# Nanobody mutations against ribosomal protein S6e

An arginine sits on a loop of 30S ribosomal protein S6e from unclassified Diapherotrites, with a lysine beside it and a short hydrophobic helix nearby. This review follows a nanobody (VHH) modelled against that site. All structures and outcomes are computed rather than measured, with effects on binding judged from how each predicted interface scores.

Target sequence: MIVNLANPKTKKTYNVKTEGLVFIGRKLGETVDLNVINLKGEGQITGGSTKTGSPMVPFVTGSIQKKVLLSKGLAFKSRFKGEKKRRTVFGNTINEKVEQVNMKIVKIDHSVNLDELFPQKKKEEKK

Starting nanobody: DVQLQESGGGLVQAGGSLRLSCAASGSVSSFLLMGWWRQAPGKEREFVARIDKFGDIVLADSVKGRFTISIDSAENTLALQMNRLKPEDTAVYYCFAYNQNKYWGQGTQVTVSS

Backbone model:
Amino acid sequence: MIVNLANPKTKKTYNVKTEGLVFIGRKLGETVDLNVINLKGEGQITGGSTKTGSPMVPFVTGSIQKKVLLSKGLAFKSRFKGEKKRRTVFGNTINEKVEQVNMKIVKIDHSVNLDELFPQKKKEEKK
Amino acid sequence: DVQLQESGGGLVQAGGSLRLSCAASGSVSSFLLMGWWRQAPGKEREFVARIDKFGDIVLADSVKGRFTISIDSAENTLALQMNRLKPEDTAVYYCFAYNQNKYWGQGTQVTVSS
Repeated sequence: MIVNLANPKTKKTYNVKTEGLVFIGRKLGETVDLNVINLKGEGQITGGSTKTGSPMVPFVTGSIQKKVLLSKGLAFKSRFKGEKKRRTVFGNTINEKVEQVNMKIVKIDHSVNLDELFPQKKKEEKK
Repeated sequence: DVQLQESGGGLVQAGGSLRLSCAASGSVSSFLLMGWWRQAPGKEREFVARIDKFGDIVLADSVKGRFTISIDSAENTLALQMNRLKPEDTAVYYCFAYNQNKYWGQGTQVTVSS
């Protein structure tokens, strides 16, 4: 699992590779302690996606894939006003199928240096 | 190597209770996370409950308010207290532990008759 930690104060995002089971059963919108990934802080779960790319949505309860009719939003870009399209989404609860989790840092201890722990990659040099 | 052995499974009528135990060959306090998964016939293994070494507990929605997870340091066991059991709770229950490696028990059968 990859955890995308966003720091709203610095506007930087860090990709943290971790064992996904440490967040199992957690829901969109929850604030969780980051101690299970060896960080002194708290993060709010803002989003995520499955290994197949299905986005997590707050309006589907549980750890289930579901086809839903969307007029606009995540995983659906409307071509005209009022257009609806069926999309496969994942519920609000993390399980083993979730590959990526997006978090917003709520608290981080001043002793934590995220830039040293998770160096930013340069895109033009990425191989 | 860590070994996990479940016990306490069996047959119970709906509305009844069972207590599962998981004995570990190493100290239960050494794991970052311990928990319970279950697998019903023809279904994928699903999360039931977990507790981490910081005391943080997460229960699946389907068992919240009915199941309680705990560590008994004196017995060196992970426990799952299952109350108000439903036929839908029928499954093989697996103990799980994680530190840097993942360890699974062999499973114990829980059968809830209507």

Numbering runs sequentially along each chain and follows no antibody scheme. In the starting model, binder Trp37, Phe47 and Phe96 cover target Leu21, Ile24 and Gly25. Binder Asp56 pairs with the loop arginine, Arg26, while binder Glu44, Asp61 and Lys102 form salt bridges with target Lys97, Lys27 and Glu19, respectively. Each mutant is made from and compared with the working design, the best so far, which is initially the starting nanobody.

## 1. L32M/D56Y

L32M/D56Y scores far below the working design and has no reliable predicted pose. Binder Leu32, in CDR1, only grazes target Val22 and Val36, whereas Asp56, in CDR2, forms a salt bridge with target Arg26. Tyrosine removes that charge pairing, a plausible cost, but its effect cannot be separated from the methionine's.

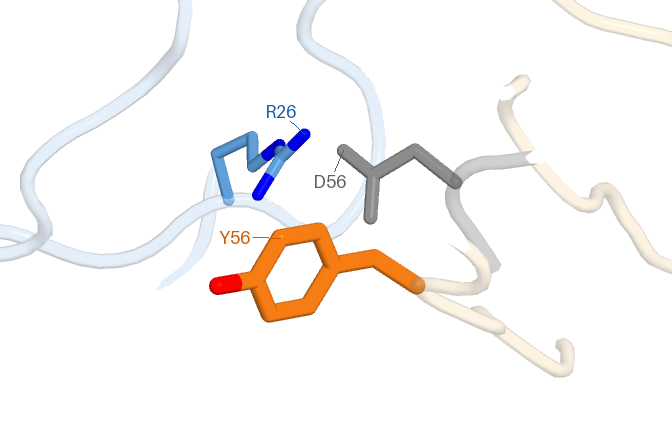
D56Y beside target Arg26, with the old side chain gray, the new one orange and target residues blue. Only one of the repeated predictions is pictured each time, with dashes for its possible hydrogen bonds; a bond that most other predictions lack is treated as absent in the text.

## 2. Q100N

Shortening a CDR3 amide with Q100N puts the mutant far below the working design. Binder Gln100 has no steady partner on the target, yet the mutant cannot be placed with confidence. The contacts do not explain this.

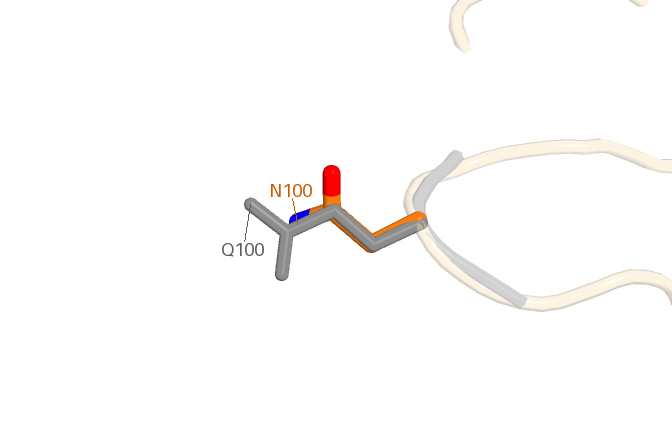
Q100N laid onto the earlier design's pose, with no target residue close enough to draw.

## 3. L33K

L33K also scores far below the working design. Binder Leu33, in CDR1, lightly brushes Leu21 and Val22 on the target helix, and with lysine the pose becomes uncertain. A long, charged side chain is probably hard to accommodate beside these nonpolar residues.

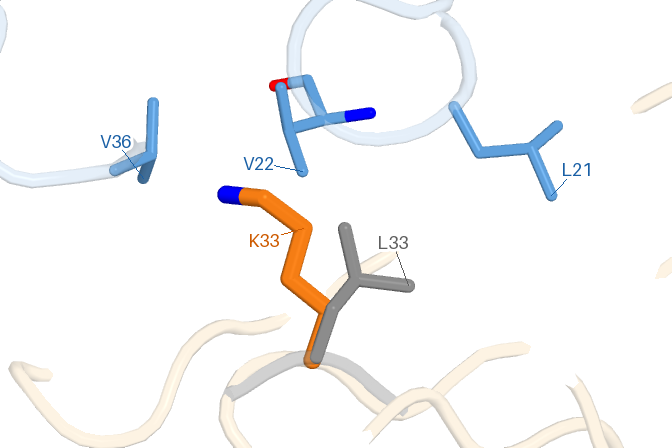
L33K laid onto the earlier design's pose, near target Leu21, Val22 and Val36.

## 4. L32Y

With L32Y, the score falls far below the working design's. Binder Leu32 makes only glancing contact with target Val22 and Val36, and tyrosine yields no dependable complex. The position may not tolerate a bulkier side chain, whether against the target or within CDR1 itself.

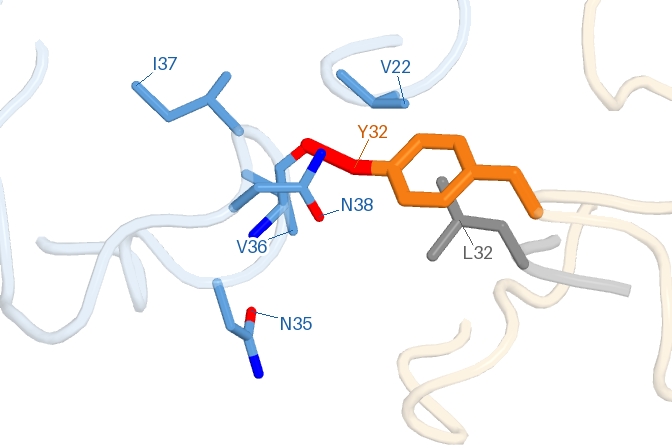
L32Y with target Val22, Asn35, Val36, Ile37 and Asn38.

## 5. V58D

V58D lands far below the working design. Binder Val58, in CDR2, rests against target Gly25 and Arg26, and the aspartate mutant has no convincing pose. An acid near arginine may look attractive, but this spot probably calls for nonpolar packing, where a carboxylate would pay heavily for shedding water.

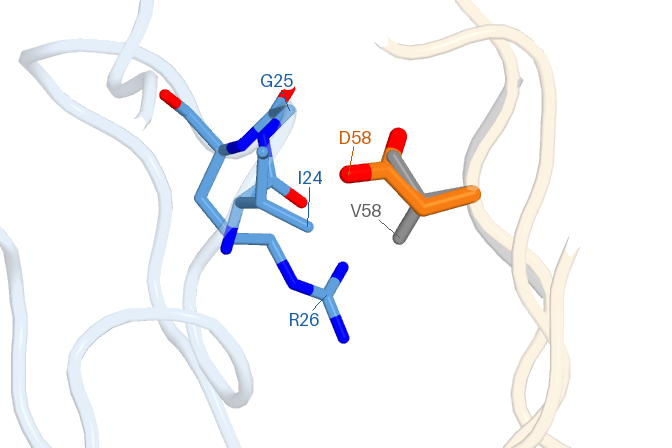
V58D laid onto the earlier design's pose, beside target Ile24, Gly25 and Arg26.

## 6. D52S/F54L

The CDR2 pair D52S/F54L scores far below the working design. Beforehand, binder Asp52 lies against target Val36, and binder Phe54 covers Asn35 and Val36. The mutant gives up both a charge and an aromatic ring, and its placement is unreliable. This comparison cannot say which loss matters.

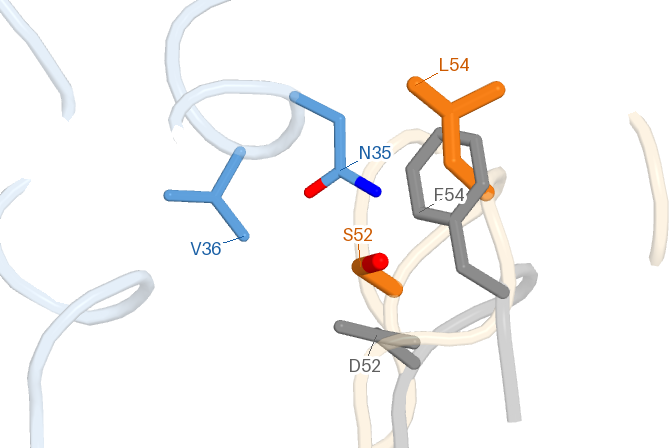
D52S and F54L beside target Asn35 and Val36.

## 7. L32W/K102G

L32W/K102G comes in far below the working design, without a trustworthy pose. Binder Lys102, in CDR3, lies along target Glu19 and Leu21 and forms a salt bridge with Glu19, which glycine cannot do. Tryptophan meanwhile adds bulk near target Val22 and Val36. Either mutation could be responsible.

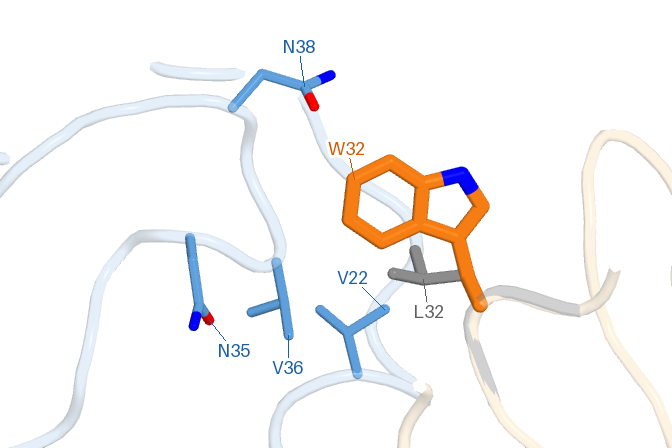
L32W laid onto the earlier design's pose, near target Val22, Asn35, Val36 and Asn38.

## 8. D52E

D52E scores above the starting nanobody and replaces it as the working design. Binder Glu52 keeps the aspartate's contact with target Val36 and adds a salt bridge to Arg26. The extra methylene appears to bring the acid within reach, and may help offset the repulsion between target Arg26 and nearby binder Arg50.

The interface shifts elsewhere too. Binder Leu33 now packs against target Val22, and binder Arg50 against Phe23, while binder Trp37 loses Ile24 and binder Phe54 loses Val36. Binder Glu44 gives up its bridge to target Lys97 and sits near the like-charged Glu96.

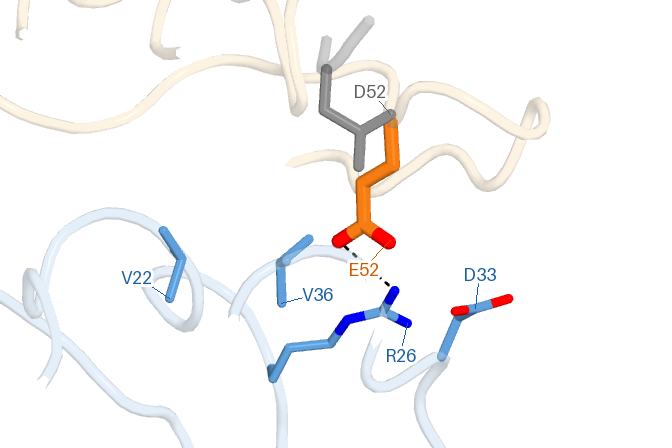
D52E among target Val22, Arg26, Asp33 and Val36.

## 9. K102S

K102S scores below the new working design. Serine makes a hydrogen bond to target Glu19 but lacks the lysine's salt bridge and its packing along Glu19 and Leu21. Binder Trp37 and Trp104 gain contacts with target Ile24 and Leu21, respectively, apparently too little to replace a long, positive side chain.

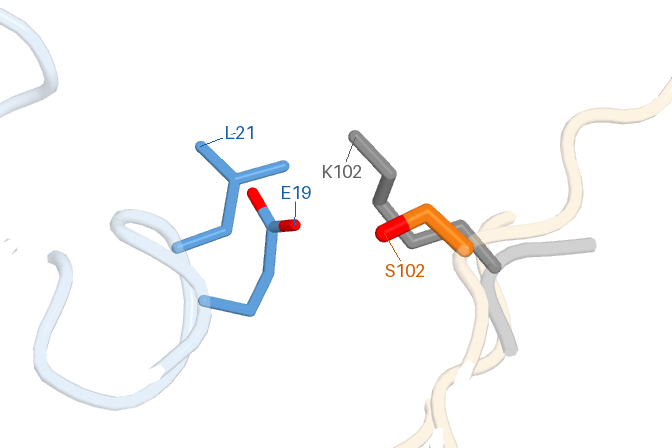
K102S beside target Glu19 and Leu21.

## 10. R50L

R50L drops the score far below the working design's. Binder Arg50, in CDR2, hydrogen bonds to the backbone of target Val22 and Ile24 and leans on Phe23. Leucine removes the positive charge near target Arg26, but its side chain cannot donate hydrogen bonds, and no reliable pose emerges. The backbone bonds seem to outweigh the repulsion.

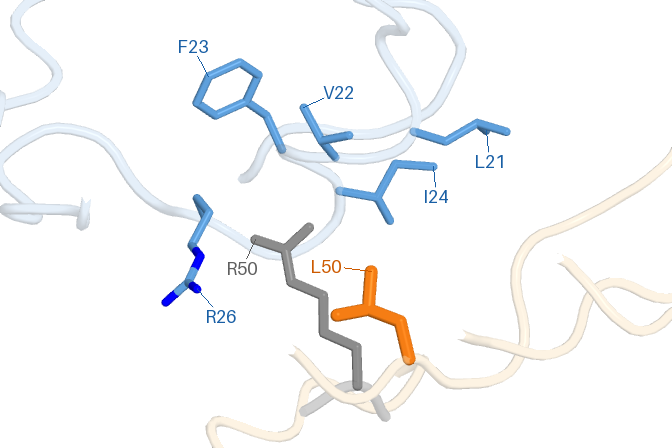
R50L with target Leu21, Val22, Phe23, Ile24 and Arg26.

## 11. F54L

F54L scores about level with the working design and is not carried forward. Leucine contacts target Asn35 as phenylalanine does, though binder Arg50 loses touch with target Phe23. The ring therefore looks dispensable here. That casts suspicion on D52S in mutant 6, although Phe54 also covers target Val36 in that earlier background.

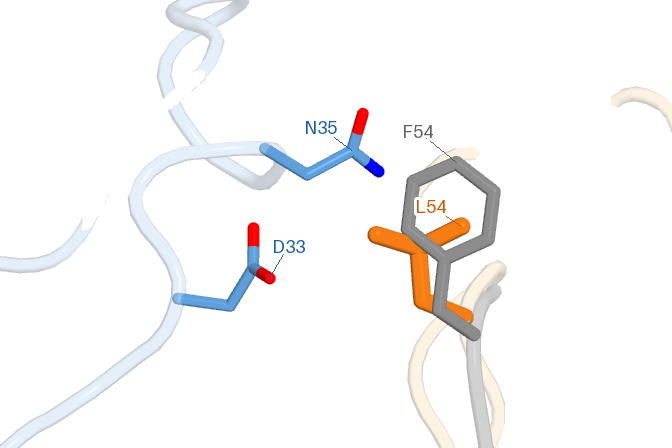
F54L beside target Asp33 and Asn35.

## 12. R50I/K102R

Together, R50I/K102R score far below the working design and leave the complex uncertain. Arginine at binder position 102 retains the charge that pairs with target Glu19, while isoleucine at 50 cannot reproduce the hydrogen bonds to the target backbone. Given R50L, position 50 is the likelier cause, but K102R is untested alone.

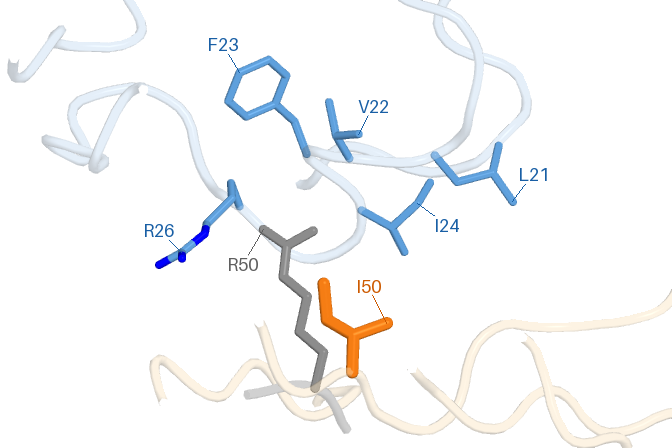
R50I with target Leu21, Val22, Phe23, Ile24 and Arg26.

## 13. L33A

L33A lifts the score above the working design's and is carried forward with D52E. Binder Leu33 packs against target Val22, whereas alanine only skims it. Binder Arg50 now packs against Val22 and no longer against Phe23. The smaller side chain may give that arginine room to settle on the helix, a reading that also fits the poor result with lysine at 33.

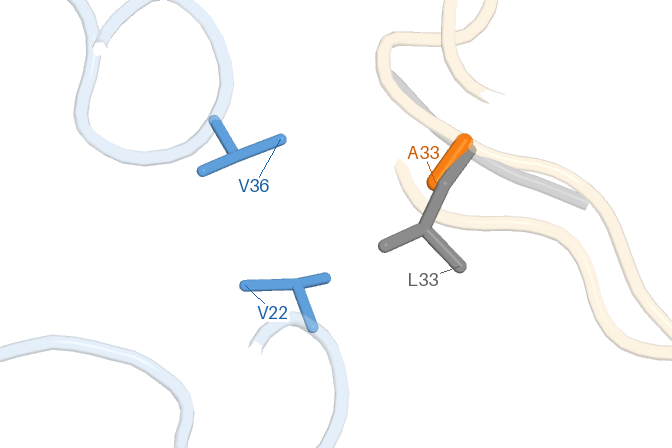
L33A near target Val22 and Val36.

## 14. E52D

The reversion E52D scores far below the working design. Binder Glu52 bridges to target Arg26 and touches Val36, and with aspartate the nanobody has no well-defined placement. Since the charge is unchanged, reach is the likely difference. The mutant is simply the starting nanobody plus L33A, so the alanine's benefit may depend on Glu52.

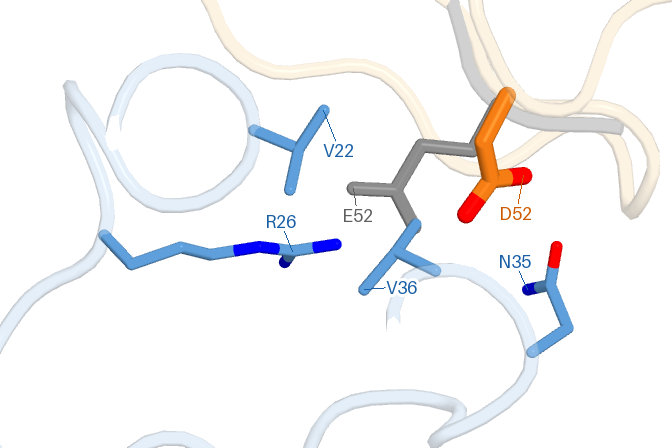
E52D laid onto the earlier design's pose, near target Val22, Arg26, Asn35 and Val36.

## 15. S29D/Q100N

S29D/Q100N scores above the working design, and both mutations are kept. Binder position 29, in CDR1, makes no lasting target contact as either serine or aspartate. Binder Gln100 just reaches target Asn38 in this background, and Asn100 forms a hydrogen bond with it. That bond is a plausible contributor, but neither mutation can take the credit alone. Q100N scores far below the starting nanobody in mutant 2, so its effect seems to depend on S29D, the intervening mutations or both.

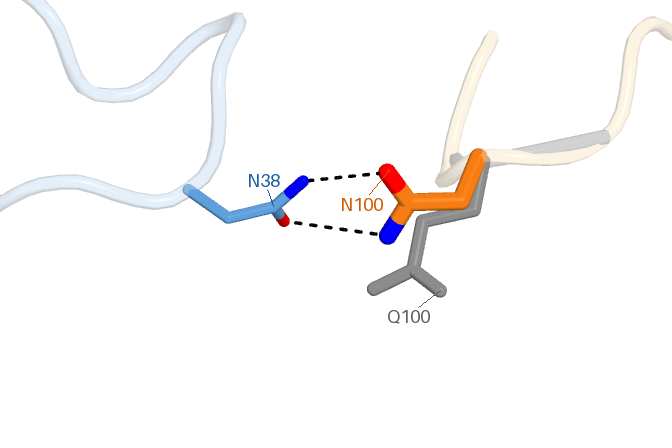
Q100N beside target Asn38.

## The resulting design and what the target favors

The best design is S29D/L33A/D52E/Q100N, which scores far above the starting nanobody and has a confidently predicted interface.

Final sequence: DVQLQESGGGLVQAGGSLRLSCAASGSVDSFLAMGWWRQAPGKEREFVARIEKFGDIVLADSVKGRFTISIDSAENTLALQMNRLKPEDTAVYYCFAYNNNKYWGQGTQVTVSS

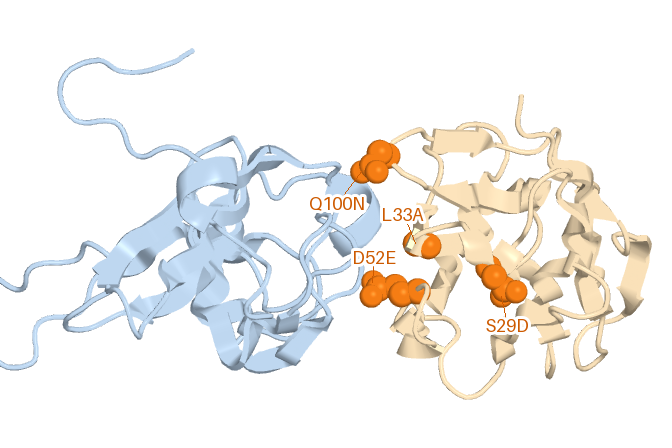
The whole final complex, with the target pale blue, the binder pale orange and side chains that differ from the start as orange spheres.

The predictions favor acidic side chains facing the target's basic loop. Binder Glu52 and Asp56 both pair with target Arg26, and binder Asp61 pairs with Lys27. The evidence is clearest at position 52, where glutamate beats aspartate in two backgrounds. The predictions also favor arginine at binder position 50, which in the final model hydrogen bonds to the backbone of target Leu21, Val22 and Ile24, along with a small residue at 33 when Glu52 is present.

Nonpolar packing carries much of the remaining interface. Binder Trp37, Phe96 and Trp104 surround target Leu21, binder Phe47 covers Ile24 and Gly25, and binder Tyr98 lies on Glu19 and Val22, although no mutant tests these aromatics. Valine is preferred to aspartate at binder position 58, and either phenylalanine or leucine serves at 54. Lysine at binder position 102 suits target Glu19, and asparagine at 100 suits target Asn38 in the final background.

The predictions argue against aliphatic replacements at binder position 50, a shorter side chain at 52, lysine at 33, an acid at 58, a bulky aromatic at 32 and a small neutral residue at 102.